A binder for this bacterial cupin had to solve a mixed chemical problem. The site is made mostly of β-strands, with hydrophobic and aromatic side chains lying among polar and acidic ones, and one strand offers its backbone for hydrogen bonding. A partner had to cover the nonpolar surface without leaving the polar groups buried and unsatisfied.

Target sequence: MATHFTVPHAHFTTGMSVYPVGEGAPMHKHNCDEQVTLLEGTGECEIGGVITPLAYLDSTYIPAGIFHCFRNMGTTPMRILWVYDTVRVTRTFAADGIEVEHLSPADLMGNALSQ

Starting design, a 94-residue minibinder: DDLFLRPPRVRVTVDGEPVPVEPPPPPFARFETDRGDLFLFAFRYTFGGRSYFATAVFFRRRDDPRLRLESVRLIFTLRDGTPRRGTADVFDPR

Predicted structure:
């Protein structure tokens, strides 16, 4: 049920994800810095072990290599806007340490959308 | 329209202190939604001798053509995992 889309750019990778209630991505990290802005609904993030509730226009900056995830703990769909500061983004999952390219088939197989 | 000719002014603070910001380029992304358009800017700033980026969002409602400025509340994590707070305020140059 979670959905996403991307917008091409020469220096950044950007897009949006919409998470149904109770959904989010597994704990992971990236090869690049990221900013995530909440545009719809409510949620929470866990970044470097710190849990923070998020409301409209709260925006998190997450340095490369810091484990994080976002979860929809509210009652309506959660929409986030994500921006990565590189054109080639990877995800490394905390559970198994496996690194995949962002939105590759390996990333989409059983994993939640970008965070 | 005017954003491509007159990019907005941006002010970034970290822990209440202004930081150097490079002037933003024109909007690099536009997202169409059922309620209107979002315009996205990305710009760079420096804190503690390191470069970071931030995004700012403008919204134009379908039923009101005026461009609305949106400020974001930054929940900033330093590279050692330490949280910081800041703002990225965007001002319409008109």

All the structures and changes in binding described here were predicted by computation, and none was measured.

In the starting model, the binder's fifth strand paired with the target's backbone at L57, S59 and Y61. Its second, third and fourth strands laid side chains against the target's sheet, while binder R73 and R79 formed salt bridges with target D58 and D33, respectively. Each mutant was made from the current lead, initially this design, and compared with it.

## Mutant 1: position 77

T77→R, in the binder's fifth strand, was predicted to leave the stability of the complex about the same. The threonine had packed against target I47 and P63 while its backbone hydrogen-bonded to Y61. Arginine kept the backbone bond and the I47 contact, but gave up P63 and formed a hydrogen bond to target T52. Elsewhere, binder R50 gained a salt bridge to target D33, and binder V72 lost touch with target S59. The gains and losses seem to have balanced, so the starting design remained the current lead.

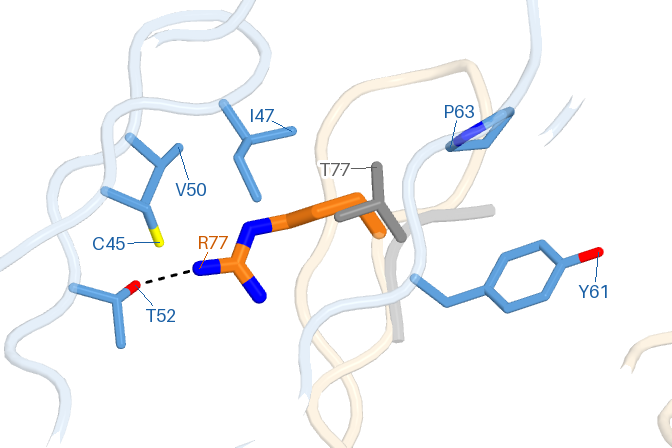
T77→R near target I47, T52, Y61 and P63, with the old side chain in gray, the new one in orange and target residues in blue. Each close-up shows one of several predicted models, with close polar atoms joined by dashes; the text counts only contacts that most of the models share.

## Mutant 2: position 55

The fourth-strand replacement T55→L was predicted to destabilize the complex. Threonine had made a backbone hydrogen bond to target Q35 and packed on V83. The leucine mutant could not be placed reliably on the target, so its contacts are unknown. A larger side chain with no hydroxyl may fit poorly beside the glutamine. Threonine was kept.

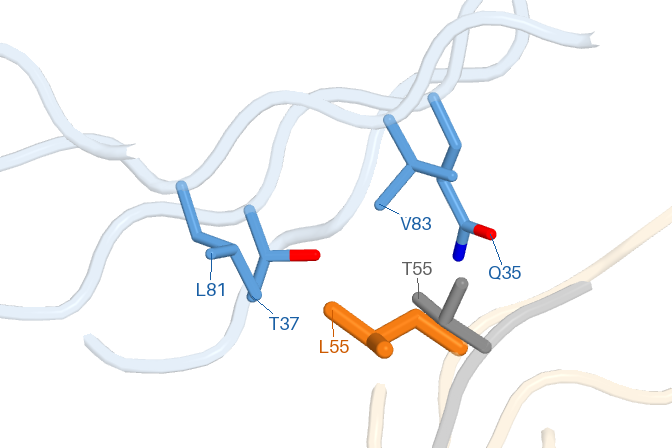
T55→L with target Q35, T37, L81 and V83.

## Mutant 3: position 30

With R30→V, in the second strand, the prediction was a more stable complex. Neither side chain made a persistent contact with the target, and the only addition was binder I75 packing on target T52. The contacts therefore explain little. Valine is β-branched and favors strand geometry, so it may have steadied a strand whose neighboring phenylalanines do reach the target. This mutant became the current lead.

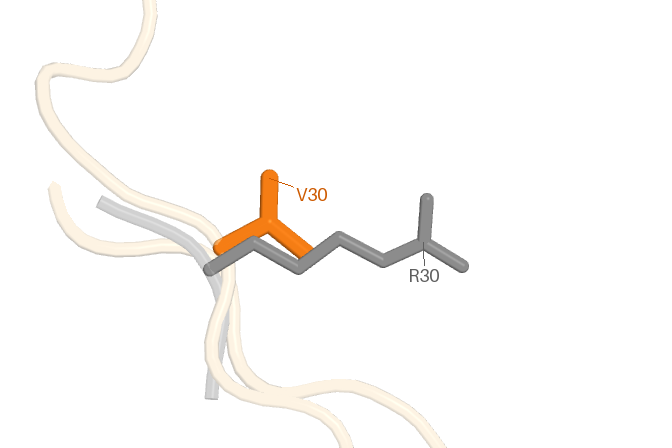
R30→V, with no target residue near enough to be drawn.

## Mutant 4: position 28

F28→H, also in the second strand, was predicted to destabilize the complex severely. The phenylalanine had rested on target T14, and with histidine no dependable binding arrangement emerged. Histidine retains a flat ring, but it is smaller and its nitrogens need hydrogen-bond partners. I infer that this spot called for a nonpolar surface, which a ring shape alone could not supply. F28 stayed.

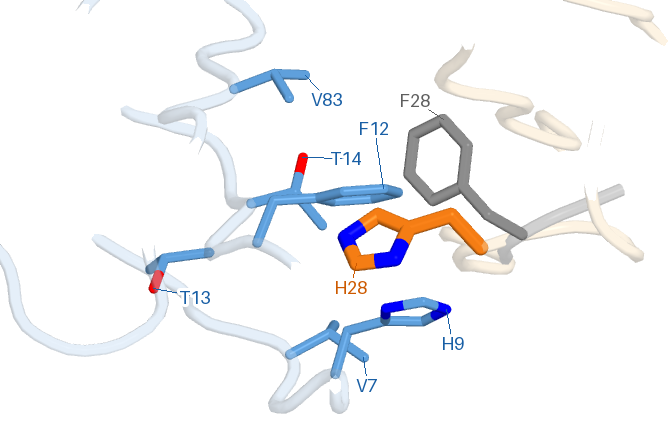
F28→H among target V7, H9, F12 and T14.

## Mutant 5: position 72

The complex was predicted to lose stability with V72→L, in the fifth strand. Valine had only grazed target L57 and S59, whereas leucine packed against both. Binder F31 and L38 also picked up target G15 and M16, respectively, but binder T55 lost its contact with target L81. Closer local packing did not pay off in this background, and the contacts give no clear reason. The current lead was unchanged.

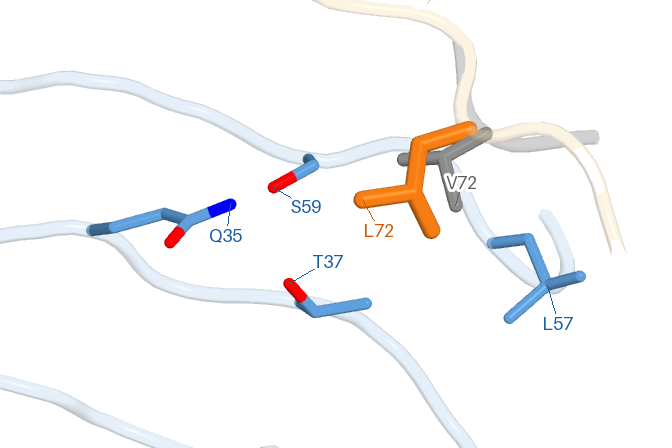
V72→L beside target Q35, T37, L57 and S59.

## Mutant 6: position 83

P83→R, in the binder's sixth strand, had a destabilizing effect in the prediction. Proline had just brushed target V50, while arginine hydrogen-bonded to target T52. Other binder arginines found partners too: R44 formed a salt bridge with target D85, and R73 and R79 bonded to the target's backbone at Y56 and A64. However, binder I75 came off target T52, and binder T77 came off target P63. Exposed polar bonds compete with water, and these may have been worth less than the lost packing. Proline was retained.

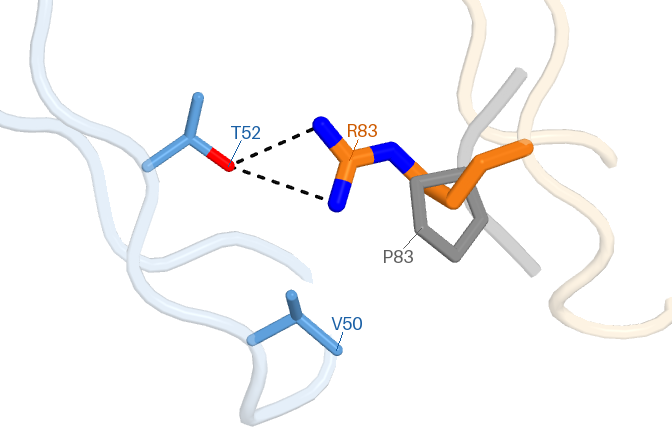
P83→R next to target V50 and T52.

## Mutant 7: position 54

A54→L, in the fourth strand, was predicted to make the complex less stable. Alanine had lightly touched target Q35 and S59. Leucine, for all its extra bulk, managed only a glancing contact with Q35. Binder F28 gained target F12 and binder F31 gained target T14 and G15, while binder T55 lost target L81. This suggests that the larger side chain shifted the binder without finding a pocket of its own. It was not carried forward.

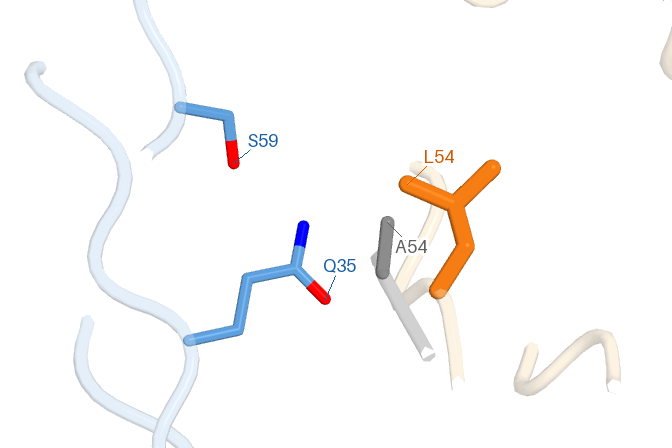
A54→L facing target Q35 and S59.

## Mutant 8: position 76

F76→L, in the fifth strand, was predicted to stabilize the complex. Both side chains packed on target Y61, so that contact did not require an aromatic partner. Elsewhere, binder F31 gained a contact with target L81. The smaller, more flexible leucine may have covered the tyrosine while letting the rest of the binder settle better. The current lead now carried R30→V + F76→L.

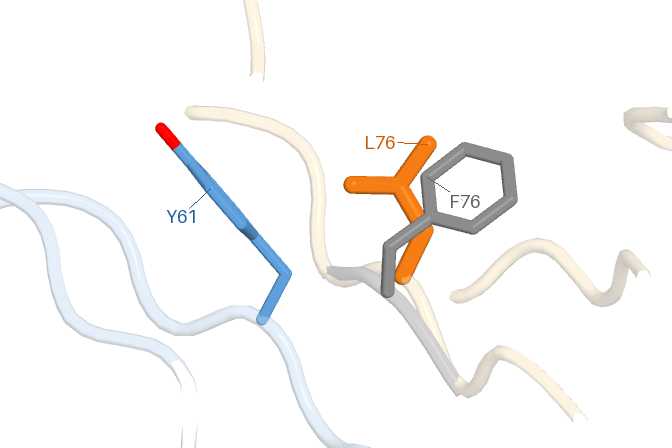
F76→L against target Y61.

## Mutant 9: position 77

A less stable complex was predicted for T77→V. Valine kept the packing on target I47 and P63 and the backbone bond to Y61, although binder I75 lost its contact with target D58. Valine is nearly the same shape as threonine, with a methyl in place of the hydroxyl. That points to a role for polarity here, consistent with the tolerance of arginine, though no hydrogen bond from the hydroxyl to the target was seen. The replacement was dropped.

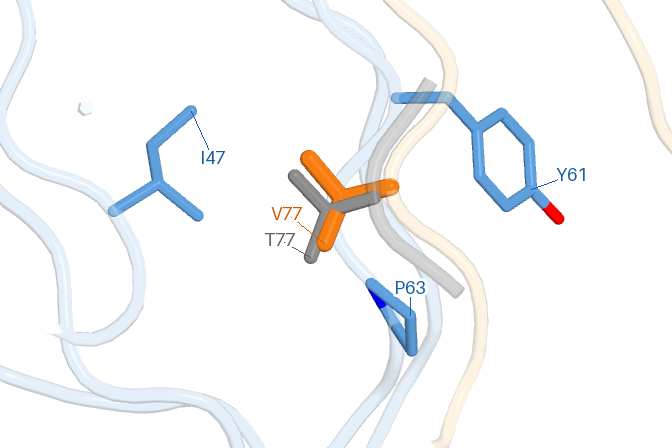
T77→V with target I47, Y61 and P63.

## Mutant 10: position 53

F53→D, in the fourth strand, was predicted to destabilize the complex. This phenylalanine had the broadest reach of any binder side chain, packing on target F12, D33, E34, Q35, Y61, V83 and D85. Aspartate made only a backbone hydrogen bond to Q35. Binder F31 also lost target L81, and binder R73 lost its backbone pairing with target L57 while gaining contact with D58. The likely costs were an emptied pocket and a negative charge placed among the target's own carboxylates. The current lead kept its phenylalanine.

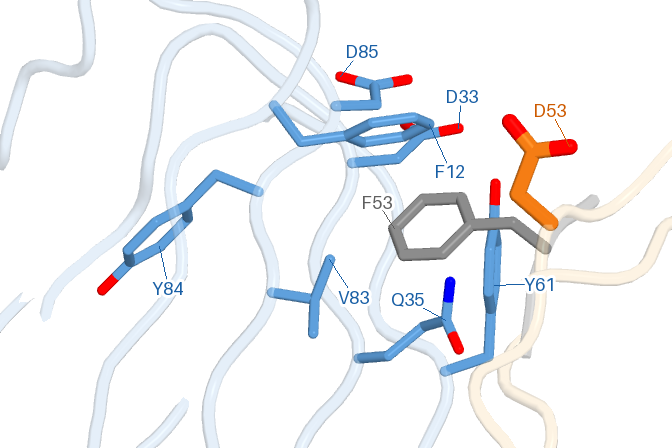
F53→D surrounded by target F12, D33, Q35, Y61, V83 and D85.

## Mutant 11: position 40

Predicted stability hardly moved with L40→F, in the third strand. Leucine had packed on target L81, and phenylalanine reached M16 as well. In exchange, binder F31 lost target L81, binder V72 lost target S59, and binder R73 lost its backbone bond to target L57. This nonpolar patch apparently accepted either side chain, with the extra coverage offset elsewhere. Leucine remained.

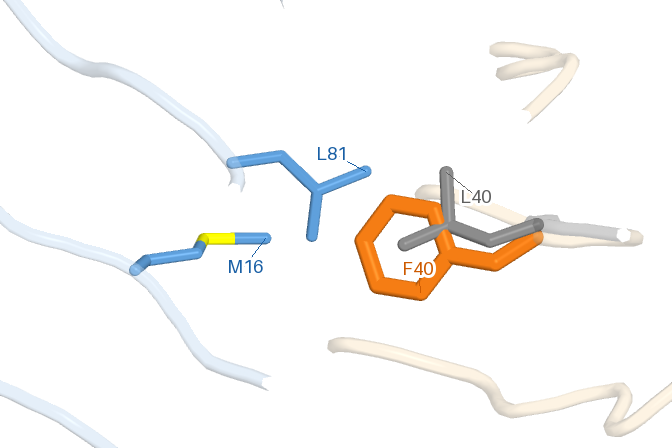
L40→F over target M16 and L81.

## Mutant 12: position 77

For T77→M, the prediction was a large loss of stability. Methionine preserved the packing on target I47 and P63 and the backbone bond to Y61, so the contacts do not account for the drop. Length alone is an unlikely cause, since arginine had been tolerated in the starting design. Methionine and valine both lack a polar end, which may be the common fault, and methionine also gives up the β-branching that suits a strand. T77 was again kept.

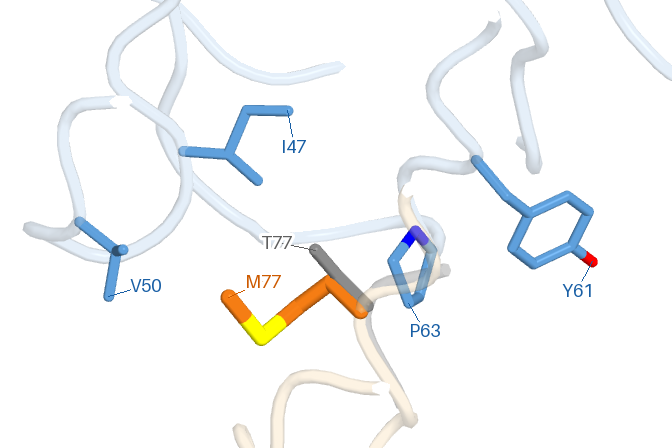
T77→M near target I47, V50, Y61 and P63.

## Mutant 13: position 54

A54→K was predicted to destabilize the complex. Where alanine had skimmed target Q35, lysine formed a hydrogen bond to S59. Binder V72, however, lost its packing on that serine. Binder R73 lost its backbone bond to target L57, instead contacting D58 and bonding to the backbone of P53. Since leucine had also fared poorly, size seems a likelier problem than charge, and the current lead kept alanine.

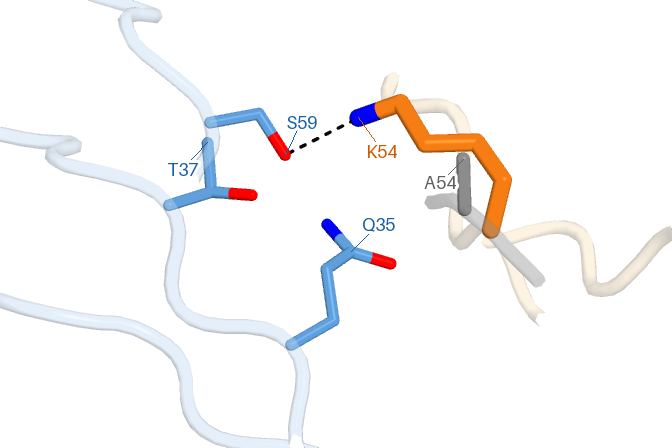
A54→K with target Q35, T37 and S59.

## Mutant 14: position 76

The replacement L76→S was predicted to destabilize the complex sharply. Leucine had packed on target Y61, which serine scarcely reached. Binder V72 lost target L57 and S59, and binder A42 lost target F12, although binder R44 and F53 gained target F12 and Y84, respectively. Taken with the step from phenylalanine to leucine, this suggests a need for a medium-sized hydrophobic group against the tyrosine ring. L76 stayed.

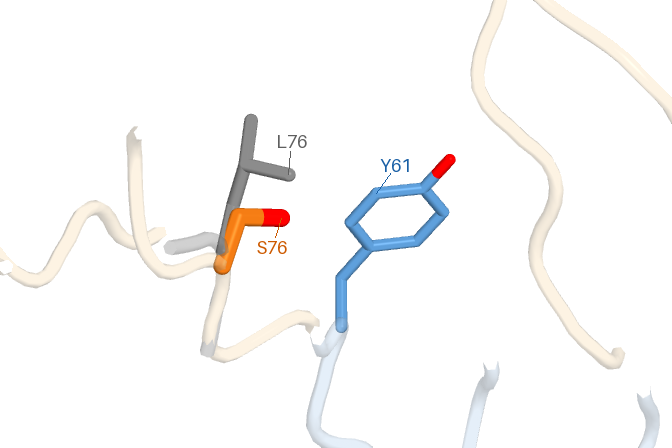
L76→S opposite target Y61.

## Mutant 15: position 70

E70→D, in the loop before the fifth strand, made no appreciable difference to predicted stability. Both acids packed on target L57, though binder V72 lost its own contact with that leucine. Neither formed a salt bridge with the target, which may be why shortening the side chain mattered little. The current lead stood.

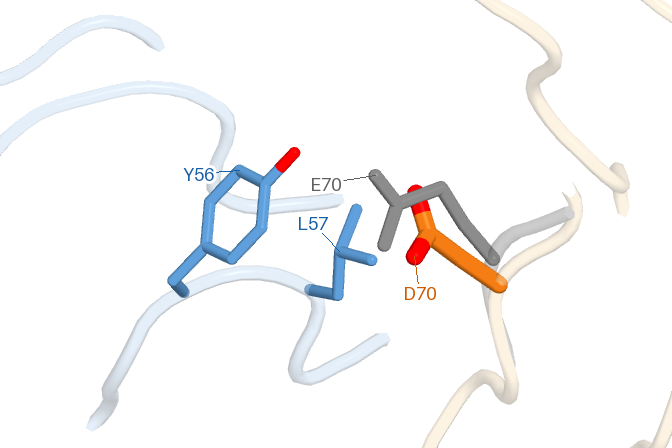
E70→D beside target Y56 and L57.

## Mutant 16: position 72

V72→L, made this time on the current lead carrying R30→V + F76→L, was predicted to stabilize the complex. Valine already packed on target L57 and S59 in this background, and leucine did the same, so the contacts do not explain the gain. The only sequence difference from the earlier attempt was F76→L, in the same strand. That replacement may have altered how the strand sat and accommodated leucine, although variability in the predictions could also contribute. This mutant became the current lead.

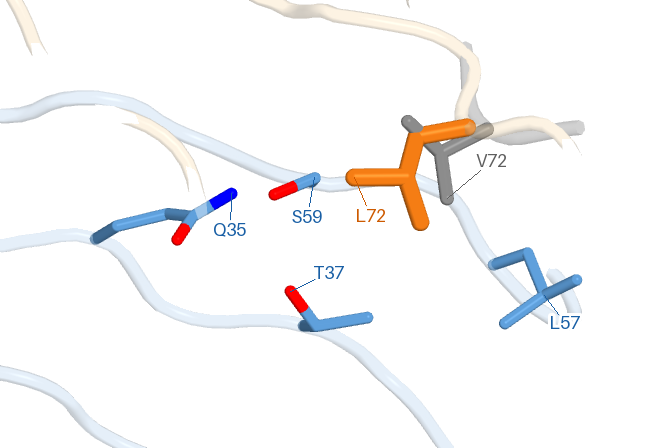
V72→L with target Q35, T37, L57 and S59.

## The final design

The best design combined R30→V + F76→L + V72→L. It was predicted to form a far more stable complex than the starting design, and its interface was modelled with confidence.

Final sequence: DDLFLRPPRVRVTVDGEPVPVEPPPPPFAVFETDRGDLFLFAFRYTFGGRSYFATAVFFRRRDDPRLRLESLRLILTLRDGTPRRGTADVFDPR

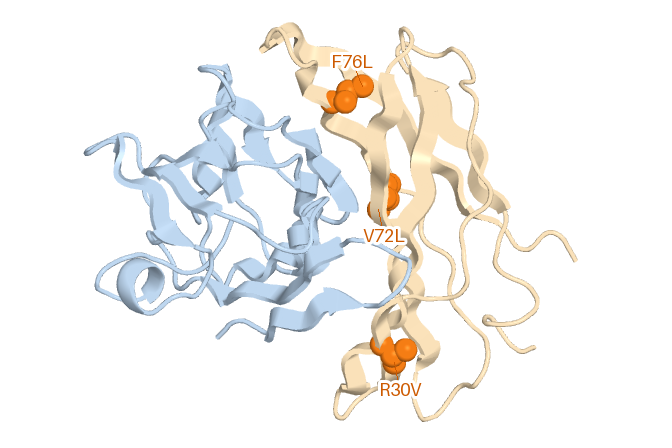
The whole final complex, with the target in pale blue, the binder in pale orange and the side chains that differ from the start as orange spheres.

## What this target wants

The predictions favored a binder that pairs a strand with the target's backbone at L57, S59 and Y61, here through binder R73, I75 and T77. Along that strand they preferred leucine at 76 against target Y61 and, with that in place, leucine at 72 against target L57 and S59. Position 77 did best with a side chain bearing a polar group, threonine or arginine. The salt bridges from binder R73 and R79 to target D58 and D33 were present in both the starting and final designs, but neither arginine was replaced to test its worth.

Across the target's sheet, the models favored phenylalanine at binder 53, in the pocket lined by target F12, Y61 and V83, and at binder 28, on target T14. They preferred a small alanine at 54 and threonine at 55 beside target Q35, and valine at 30, away from the target. Binder 40 accepted leucine or phenylalanine, and binder 70 accepted either acid.

The predictions argued against polar or charged replacements at binder 28, 53 and 76, extra bulk at 54 and 55, valine or methionine at 77, and trading packing for exposed polar bonds, as arginine appeared to do at 83.